User: What surface does this binder cover on its target, a peptidase A2 domain-containing protein from an Acidobacteriota bacterium?

Target, possibly a single domain of the protein: MSESLTFAKTYKYDTTKTGISLPVVLQAGAEAVEVNAKLDTGASYCIFERKYGELLNLVVESGEPTTFRTVTGSFLTYGHEATLTTLGLRWEATVYSIAEDEIKGNVLGRTGWLDRVKLGLIDYEGKLLLSSYTE

Starting binder, a 79-residue minibinder: SLLTLKIIFATKKAIPNAIGMIPQTKKDLAEAIAAEGPDGEESKKLATKLKLLHAMLKRLYRYLPEDVQKYKDEEAAAQ

Folding the sequences together gives this model.
């Protein structure tokens, strides 16, 4: 039995770059910021540099403290409710702001992004296909 | 880049917003101290928030100079 997926959005990414990145708009309250974030199906959550939380005027430490582990160590984050928009698709989710200002990296993971979409990748063509999970 | 320019604009907006949050937090703290004393739970929470807002403002100023320099360099290279 074959399966097929229908996609509403197409995005062309630069295949010469490390990783697959796309623009994300983060919103909290009346503020919004655009961030390039890397698609990472191996990440459990959406994680952003402290800078972007502060550009939204979030008191970062007021969020829910959560420590993430990597193969090389661990780092503290704080969870905050935000609105995420990628390729015109929009929903509310908890995002995690990195506590240390020196730690860099913006990641779209499973909870709060991948669990909200149907995702297709044709990496040979640099093509990312996206739809809401209900479409 | 266009994204770098958007970050500069976001930083310039975030600074006055953060400055504006400080007087309101000071007012809320004063009211909490009057109601329950400086050692009350709400008083301690607001005192911590005030310290965090001052720290956030310091970091916001630090974001701006580097982003401005990058924009100038990119604009010059595009000419």
């Amino acid at each position: 039995m074959s399966e097929s997926l229908t996609f509403a959005k197409t995005y062309k990414y630069d295949t010469t770059k490390t990783g697959i990145s796309l623009p994300v708009v983060l919103q909290a309250g009346a503020e919004a910021v655009e961030v390039n974030a890397k698609l990472d199906t191996g990440a459990s959550y959406c994680i952003f540099e402290r800078k972007y939380g502060e550009l939204l005027n979030l008191v970062v430490e007021s969020g829910e403290p959560t420590t993430f582990r990597t193969v090389t160590g661990s780092f503290l984050t704080y969870g905050h409710e935000a609105t995420l928009t990628t390729l015109g698709l929009r929903w509310e989710a908890t995002v995690y702001s990195i506590a240390e200002d020196e730690i860099k990296g913006n990641v779209l993971g499973r909870t709060g992004w991948l669990d909200r979409v149907k995702l297709g990748l044709i990496d040979y063509e640099g093509k990312l296909l996206l739809s809401s999970y209900t479409e | 880049s266009l994204l770098t320019l958007k970050i500069i604009f976001a930083t310039k907006k975030a600074i006055p917003n953060a400055i504006g949050m400080i007087p309101q937090t000071k007012k809320d703290l004063a009211e909490a101290i009057a109601a329950e004393g400086p050692d009350g739970e709400e008083s301690k929470k607001l005192a911590t928030k005030l310290k965090l807002l001052h720290a956030m403002l310091k970091r916001l100023y630090r974001y701006l100079p580097e982003d401005v320099q990058k924009y100038k360099d990119e604009e010059a290279a595009a000419q």

Model: It covers a short target helix, the loop after it and a neighboring strand, where exposed charges surround a few hydrophobic side chains. The binder's first helix lies along target E31, E34, L55 and N57, and its second along K51, E54, V59 and D101. Every structure and outcome here comes from computer prediction, with no laboratory measurement.

User: How does L52H, in the binder's second helix, fare?

Model: It is about as good a predicted binder as the start. Histidine rests against target V59 and E61 just as leucine does, suggesting that this partly polar spot accepts either. The start remains the best design so far.

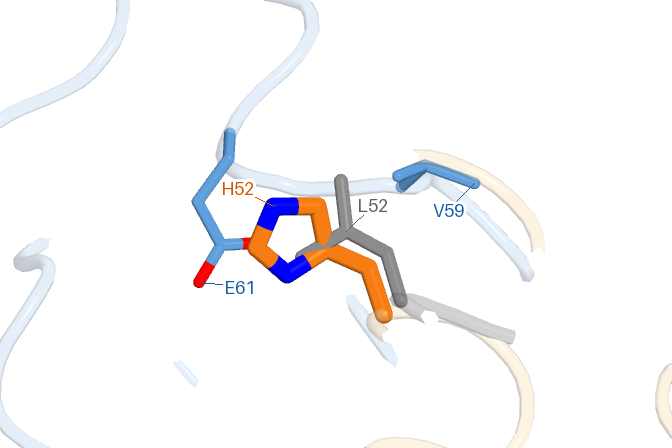
L52H beside target V59 and E61, with the old side chain gray, the new one orange and target residues blue. Dashes in these pictures mark polar contacts in a single prediction; a bond that most other predictions lack is treated as absent in the text.

User: What about L60W in the same helix?

Model: This candidate is a far poorer predicted binder. Binder L60 sits against target E54, whereas tryptophan leaves the complex without a reliable placement. Its double ring is probably too bulky for the space.

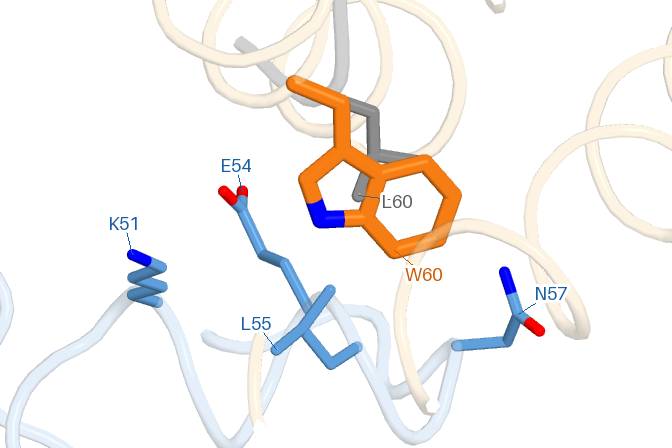
L60W overlaid on the earlier pose, with target K51, E54, L55 and N57.

User: And the neighboring change, R59K?

Model: It is computed to be strongly unfavorable. Binder R59 forms a salt bridge with target E54 and lies against R50 despite their like charges. With lysine, the binder sits differently and this residue has no lasting partner. Positive charge alone seems insufficient; arginine's reach and broad, hydrogen-bonding tip may matter.

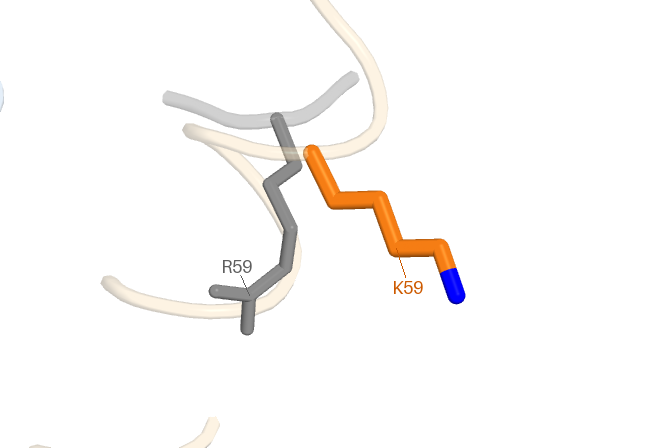
R59K with the old binder overlaid on the new pose and no target residue near enough to draw.

User: What happens with R59A?

Model: Again the result is a much poorer predicted binder, now with no dependable pose. Alanine removes any repulsion from target R50 but cannot bridge to E54. Both replacements suggest that arginine's contacts outweigh its awkward neighbor.

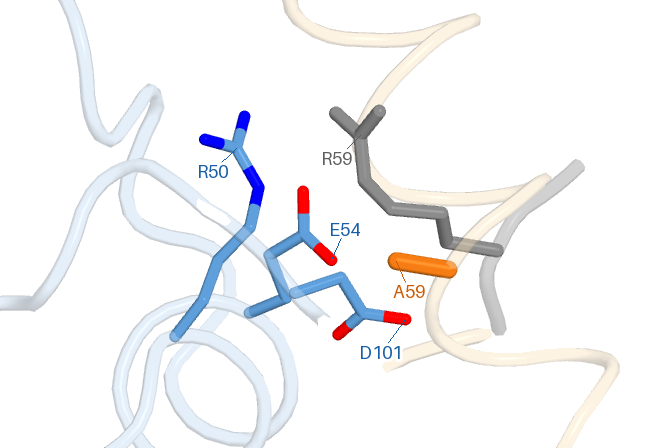
R59A overlaid on the earlier pose, with target R50, E54 and D101.

User: How does A10E do in the first helix?

Model: The change is computed to be unfavorable. Alanine only grazes target V33 and L55, while glutamate presses against both. The closer contact puts a charge beside hydrophobic side chains, which likely costs more in lost hydration than it returns.

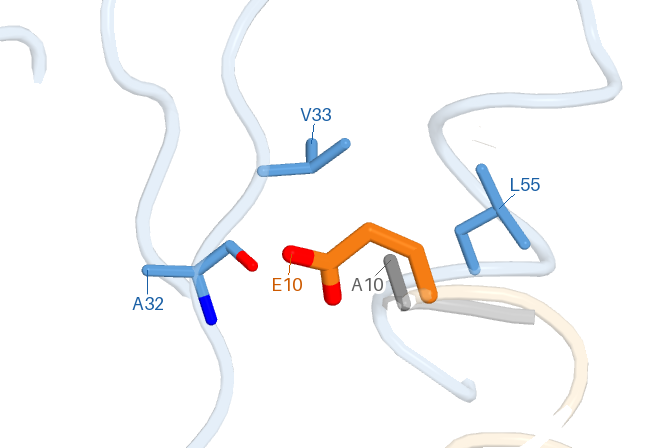
A10E with target A32, V33 and L55.

User: What does Y63G do in the second helix?

Model: It makes a poorer predicted binder. Binder Y63 lays its ring against target K51 and hydrogen-bonds to E54 and D101. Glycine has no side chain for either job, and the binder adopts another pose. Glycine's flexibility may also loosen the helix.

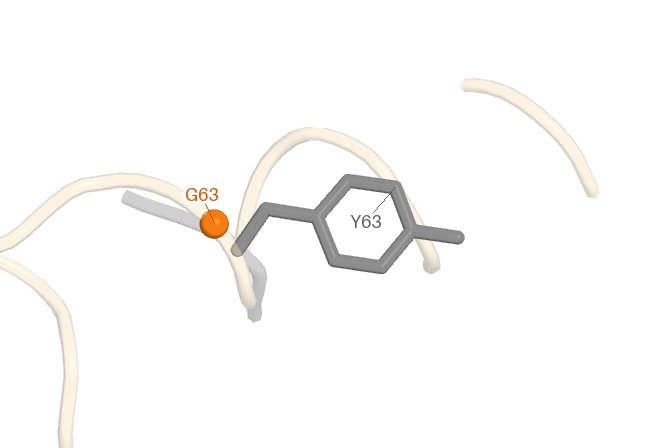
Y63G with the old binder overlaid on the new pose and no target residue near enough to draw.

User: And A14S in the first helix?

Model: That is computed to be unfavorable. Binder A14 nestles against target L55 and hydrogen-bonds through its backbone to N57. Serine keeps both interactions and adds a hydrogen bond to the L55 backbone, while binder K6 and L60 gain packing. These contacts don't explain the decline, though serine's weaker preference for helices might.

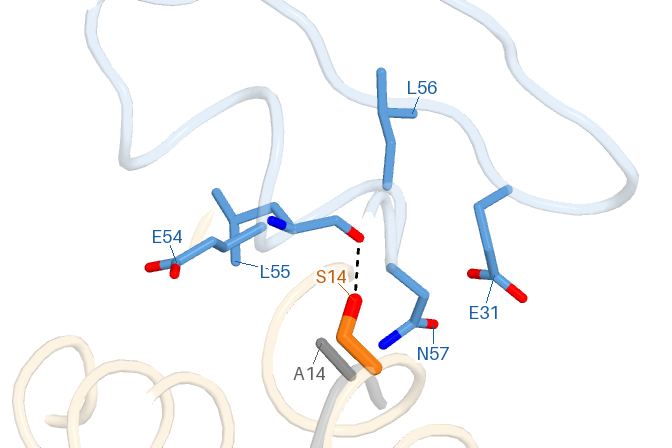
A14S with target E31, E54, L55, L56 and N57.

User: What comes of M56N in the second helix?

Model: A far poorer predicted binder results. Methionine spans target E54 and N57, but the shorter asparagine keeps only E54. Some contacts form elsewhere, including a salt bridge from binder R59 to target D101. However, binder A14 loses its packing on target L55, N17 its hydrogen bond to N57, and R59 its contact with R50. Shortening this side chain seems to disturb the seating of both helices.

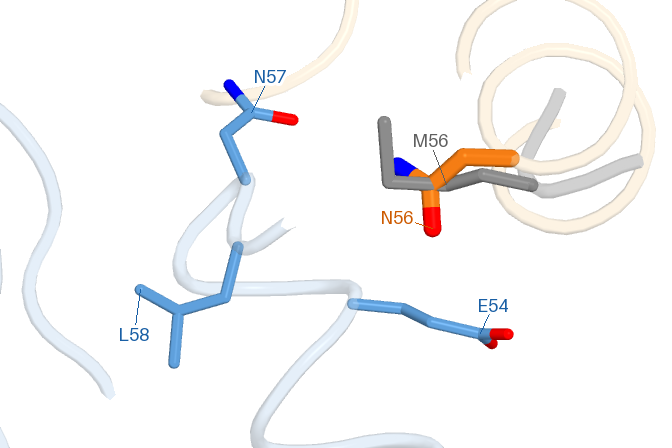
M56N with target E54, N57 and L58.

User: How about K6Y, early in the first helix?

Model: It is computed to be very unfavorable. Binder K6 pairs with target E34 in a salt bridge that uncharged tyrosine cannot make, and the candidate's placement becomes uncertain. That charge pair may hold down this end of the helix.

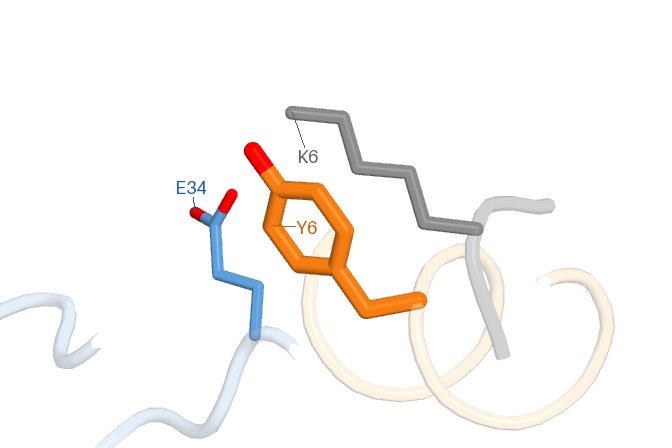
K6Y overlaid on the earlier pose, with target E34.

User: What is the outcome for Y63L?

Model: Leucine gives a poorer predicted binder. The pose changes, and tyrosine's contacts with target K51, E54 and D101 disappear. Leucine suits helices well, so the missing ring and hydroxyl offer an explanation that covers both it and glycine.

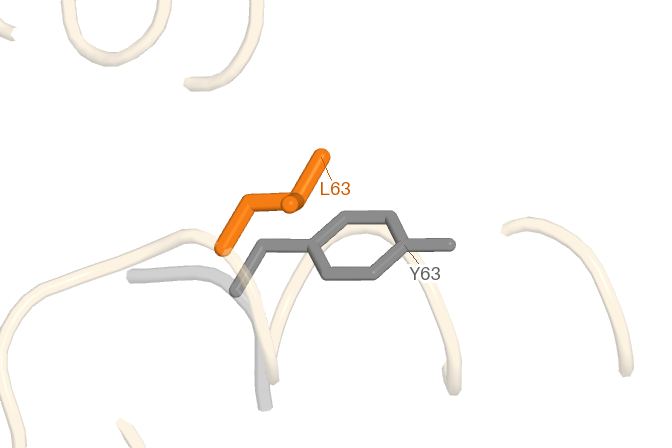
Y63L with the old binder overlaid on the new pose and no target residue near enough to draw.

User: And N17Q in the first helix?

Model: This change is computed to be highly unfavorable. Binder N17 hydrogen-bonds to target E31 and N57, while the glutamine candidate has no trustworthy pose. Glutamine carries the same amide one carbon farther out, so these bonds probably depend on exact length.

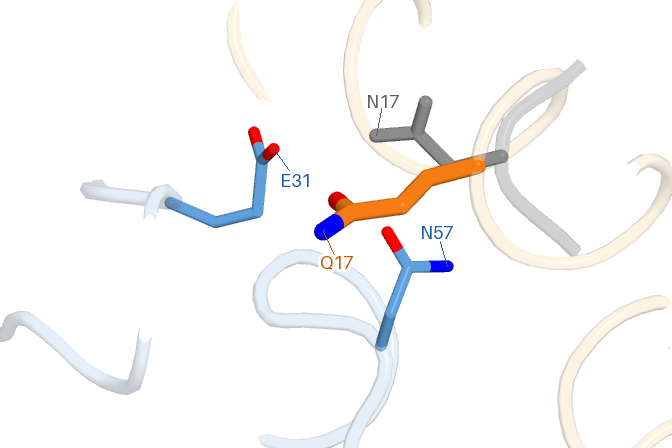
N17Q overlaid on the earlier pose, with target E31 and N57.

User: What about P23A, farther along that helix?

Model: The candidate is a better predicted binder and becomes the best design so far. Neither residue consistently touches the target, but binder M21 now meets target N57, and binder M56 reaches V59. Proline lacks the backbone hydrogen that a regular helix uses, so alanine may help the helices settle. Subsequent candidates carry P23A.

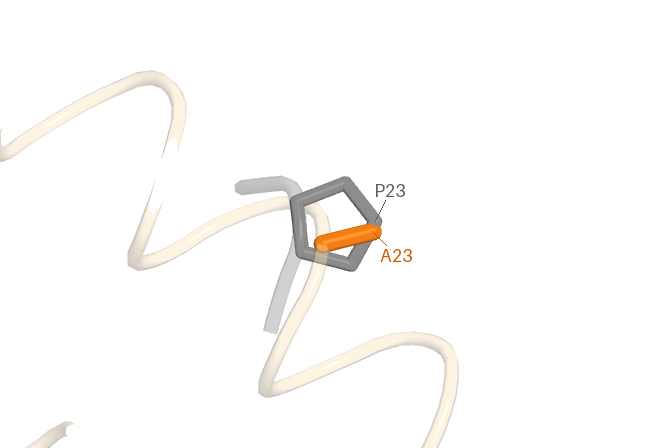
P23A, with no target residue near enough to draw.

User: How does Y61F fare in the second helix?

Model: Removing that hydroxyl is computed to be unfavorable relative to the P23A design. Neither ring engages the target steadily. Binder L64 gains contact with target L55, but binder K13 loses its packing and salt bridge with E31. The effect appears indirect, perhaps through how the binder's helices fit together.

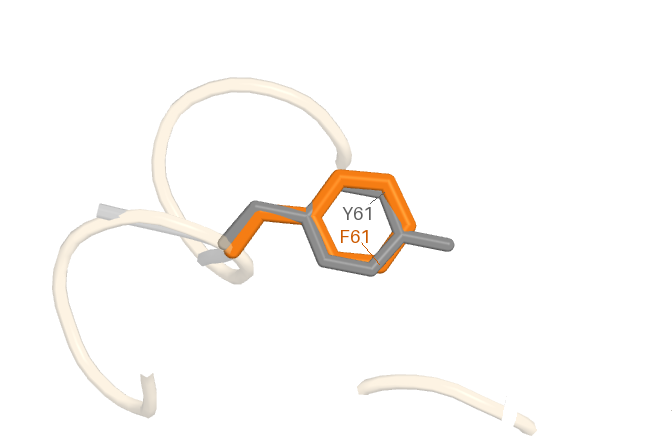
Y61F, with no target residue near enough to draw.

User: And M56Q?

Model: It is computed to be roughly neutral and is not kept. Methionine here lies against target E54, N57 and V59. Glutamine retains E54 and trades the others for a hydrogen bond to the backbone of target L58. Alongside asparagine's result, obtained without P23A, this suggests that reach matters more than hydrophobicity.

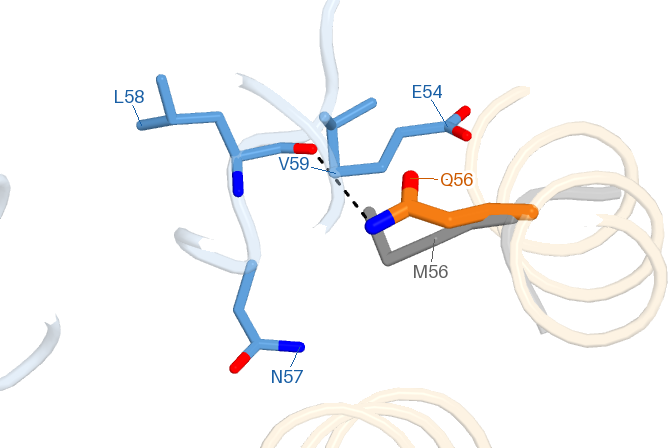
M56Q with target E54, N57, L58 and V59.

User: What does Y63I give?

Model: It gives a much poorer predicted binder, with no reliable pose. Like glycine and leucine, isoleucine cannot reproduce tyrosine's ring against target K51 or its hydrogen bonds to E54 and D101. Branching next to the backbone may add strain.

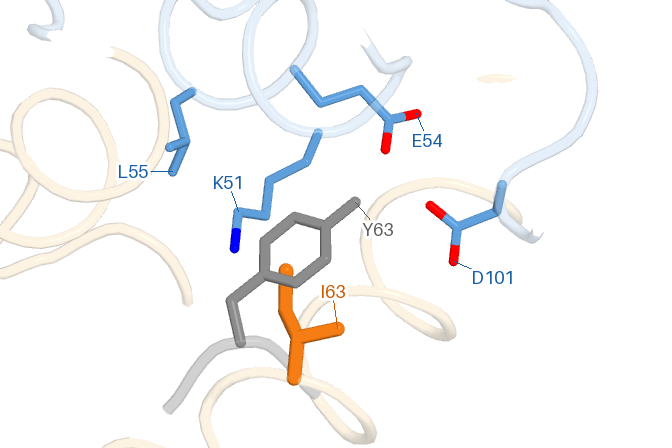
Y63I overlaid on the earlier pose, with target K51, E54, L55 and D101.

User: How does K6F turn out?

Model: Phenylalanine is computed to be strongly unfavorable. The salt bridge to target E34 goes, the ring finds no stable partner, and the binder shifts. Binder K13 also loses target E31, and binder M56 loses N57. As with tyrosine, an aromatic ring seems no substitute for the charge.

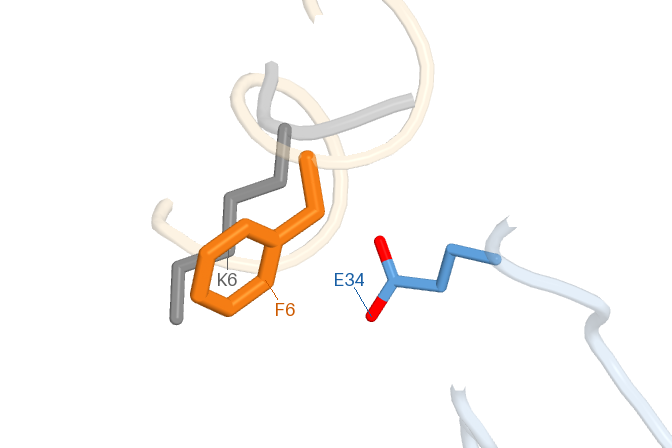
K6F with the old binder overlaid on the new pose, beside target E34.

User: What about K13P in the first helix?

Model: This is a poorer predicted binder. Lysine lies along target E31 and forms a salt bridge with it, whereas proline merely brushes E31 and N57. Binder L3 also loses contact with target E34. Both the missing charge and a distorted helix could contribute.

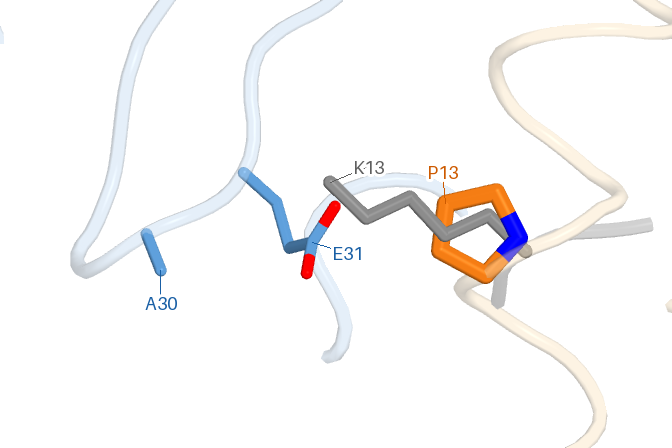
K13P with target A30 and E31.

User: And P65V in the second helix?

Model: The change is computed to be favorable, and it joins P23A in the best design so far. Neither proline nor valine has a persistent target contact, so direct interactions don't explain the gain. Replacing proline may steady the helix just beyond binder Y63.

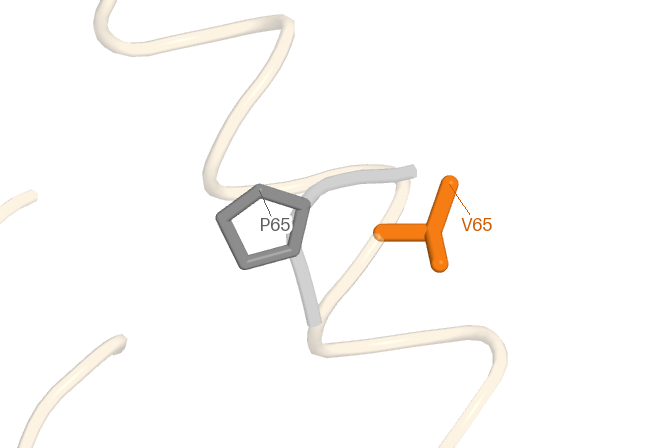
P65V, with no target residue near enough to draw.

User: Which design is best overall, and what does this target want from a binder?

Model: The design with P23A and P65V is a far better predicted binder than the start, with a confidently modelled interface.

Its sequence: SLLTLKIIFATKKAIPNAIGMIAQTKKDLAEAIAAEGPDGEESKKLATKLKLLHAMLKRLYRYLVEDVQKYKDEEAAAQ

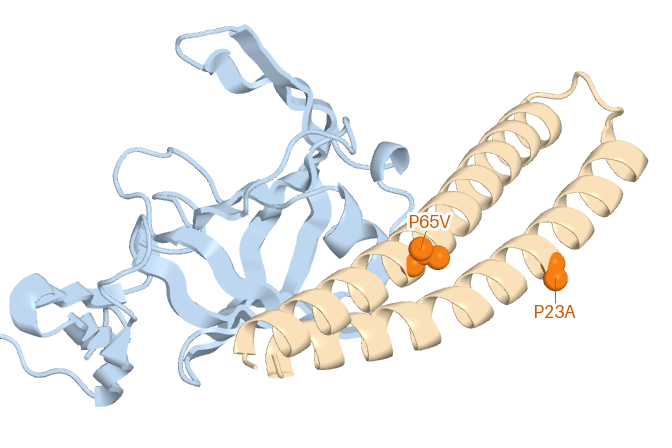
The whole final complex, with the target pale blue, the binder pale orange and the changed side chains as orange spheres.

On the binder's first helix, the predictions favor lysines at 6 and 13 for target E34 and E31, and asparagine at 17 for E31 and N57. Alanines at 10 and 14 suit the hydrophobic surface of target L55.

On the second helix, they favor arginine at 59 and tyrosine at 63, both engaging target E54 and D101, with leucine at 60 against E54. Position 56 accepts a long, flexible methionine or glutamine, and 52 takes leucine or histidine. The final model also has salt bridges from binder R62 to target D101 and from binder D67 to target K51, though no candidate changes either binder residue.

The predictions argue against aromatic rings at 6, polar replacements for the two alanines, tryptophan at 60, a short side chain at 56, and even conservative swaps at 17, 59 and 61. They favor keeping the interface side chains while replacing the helical prolines at 23 and 65, which make no steady contact with the target.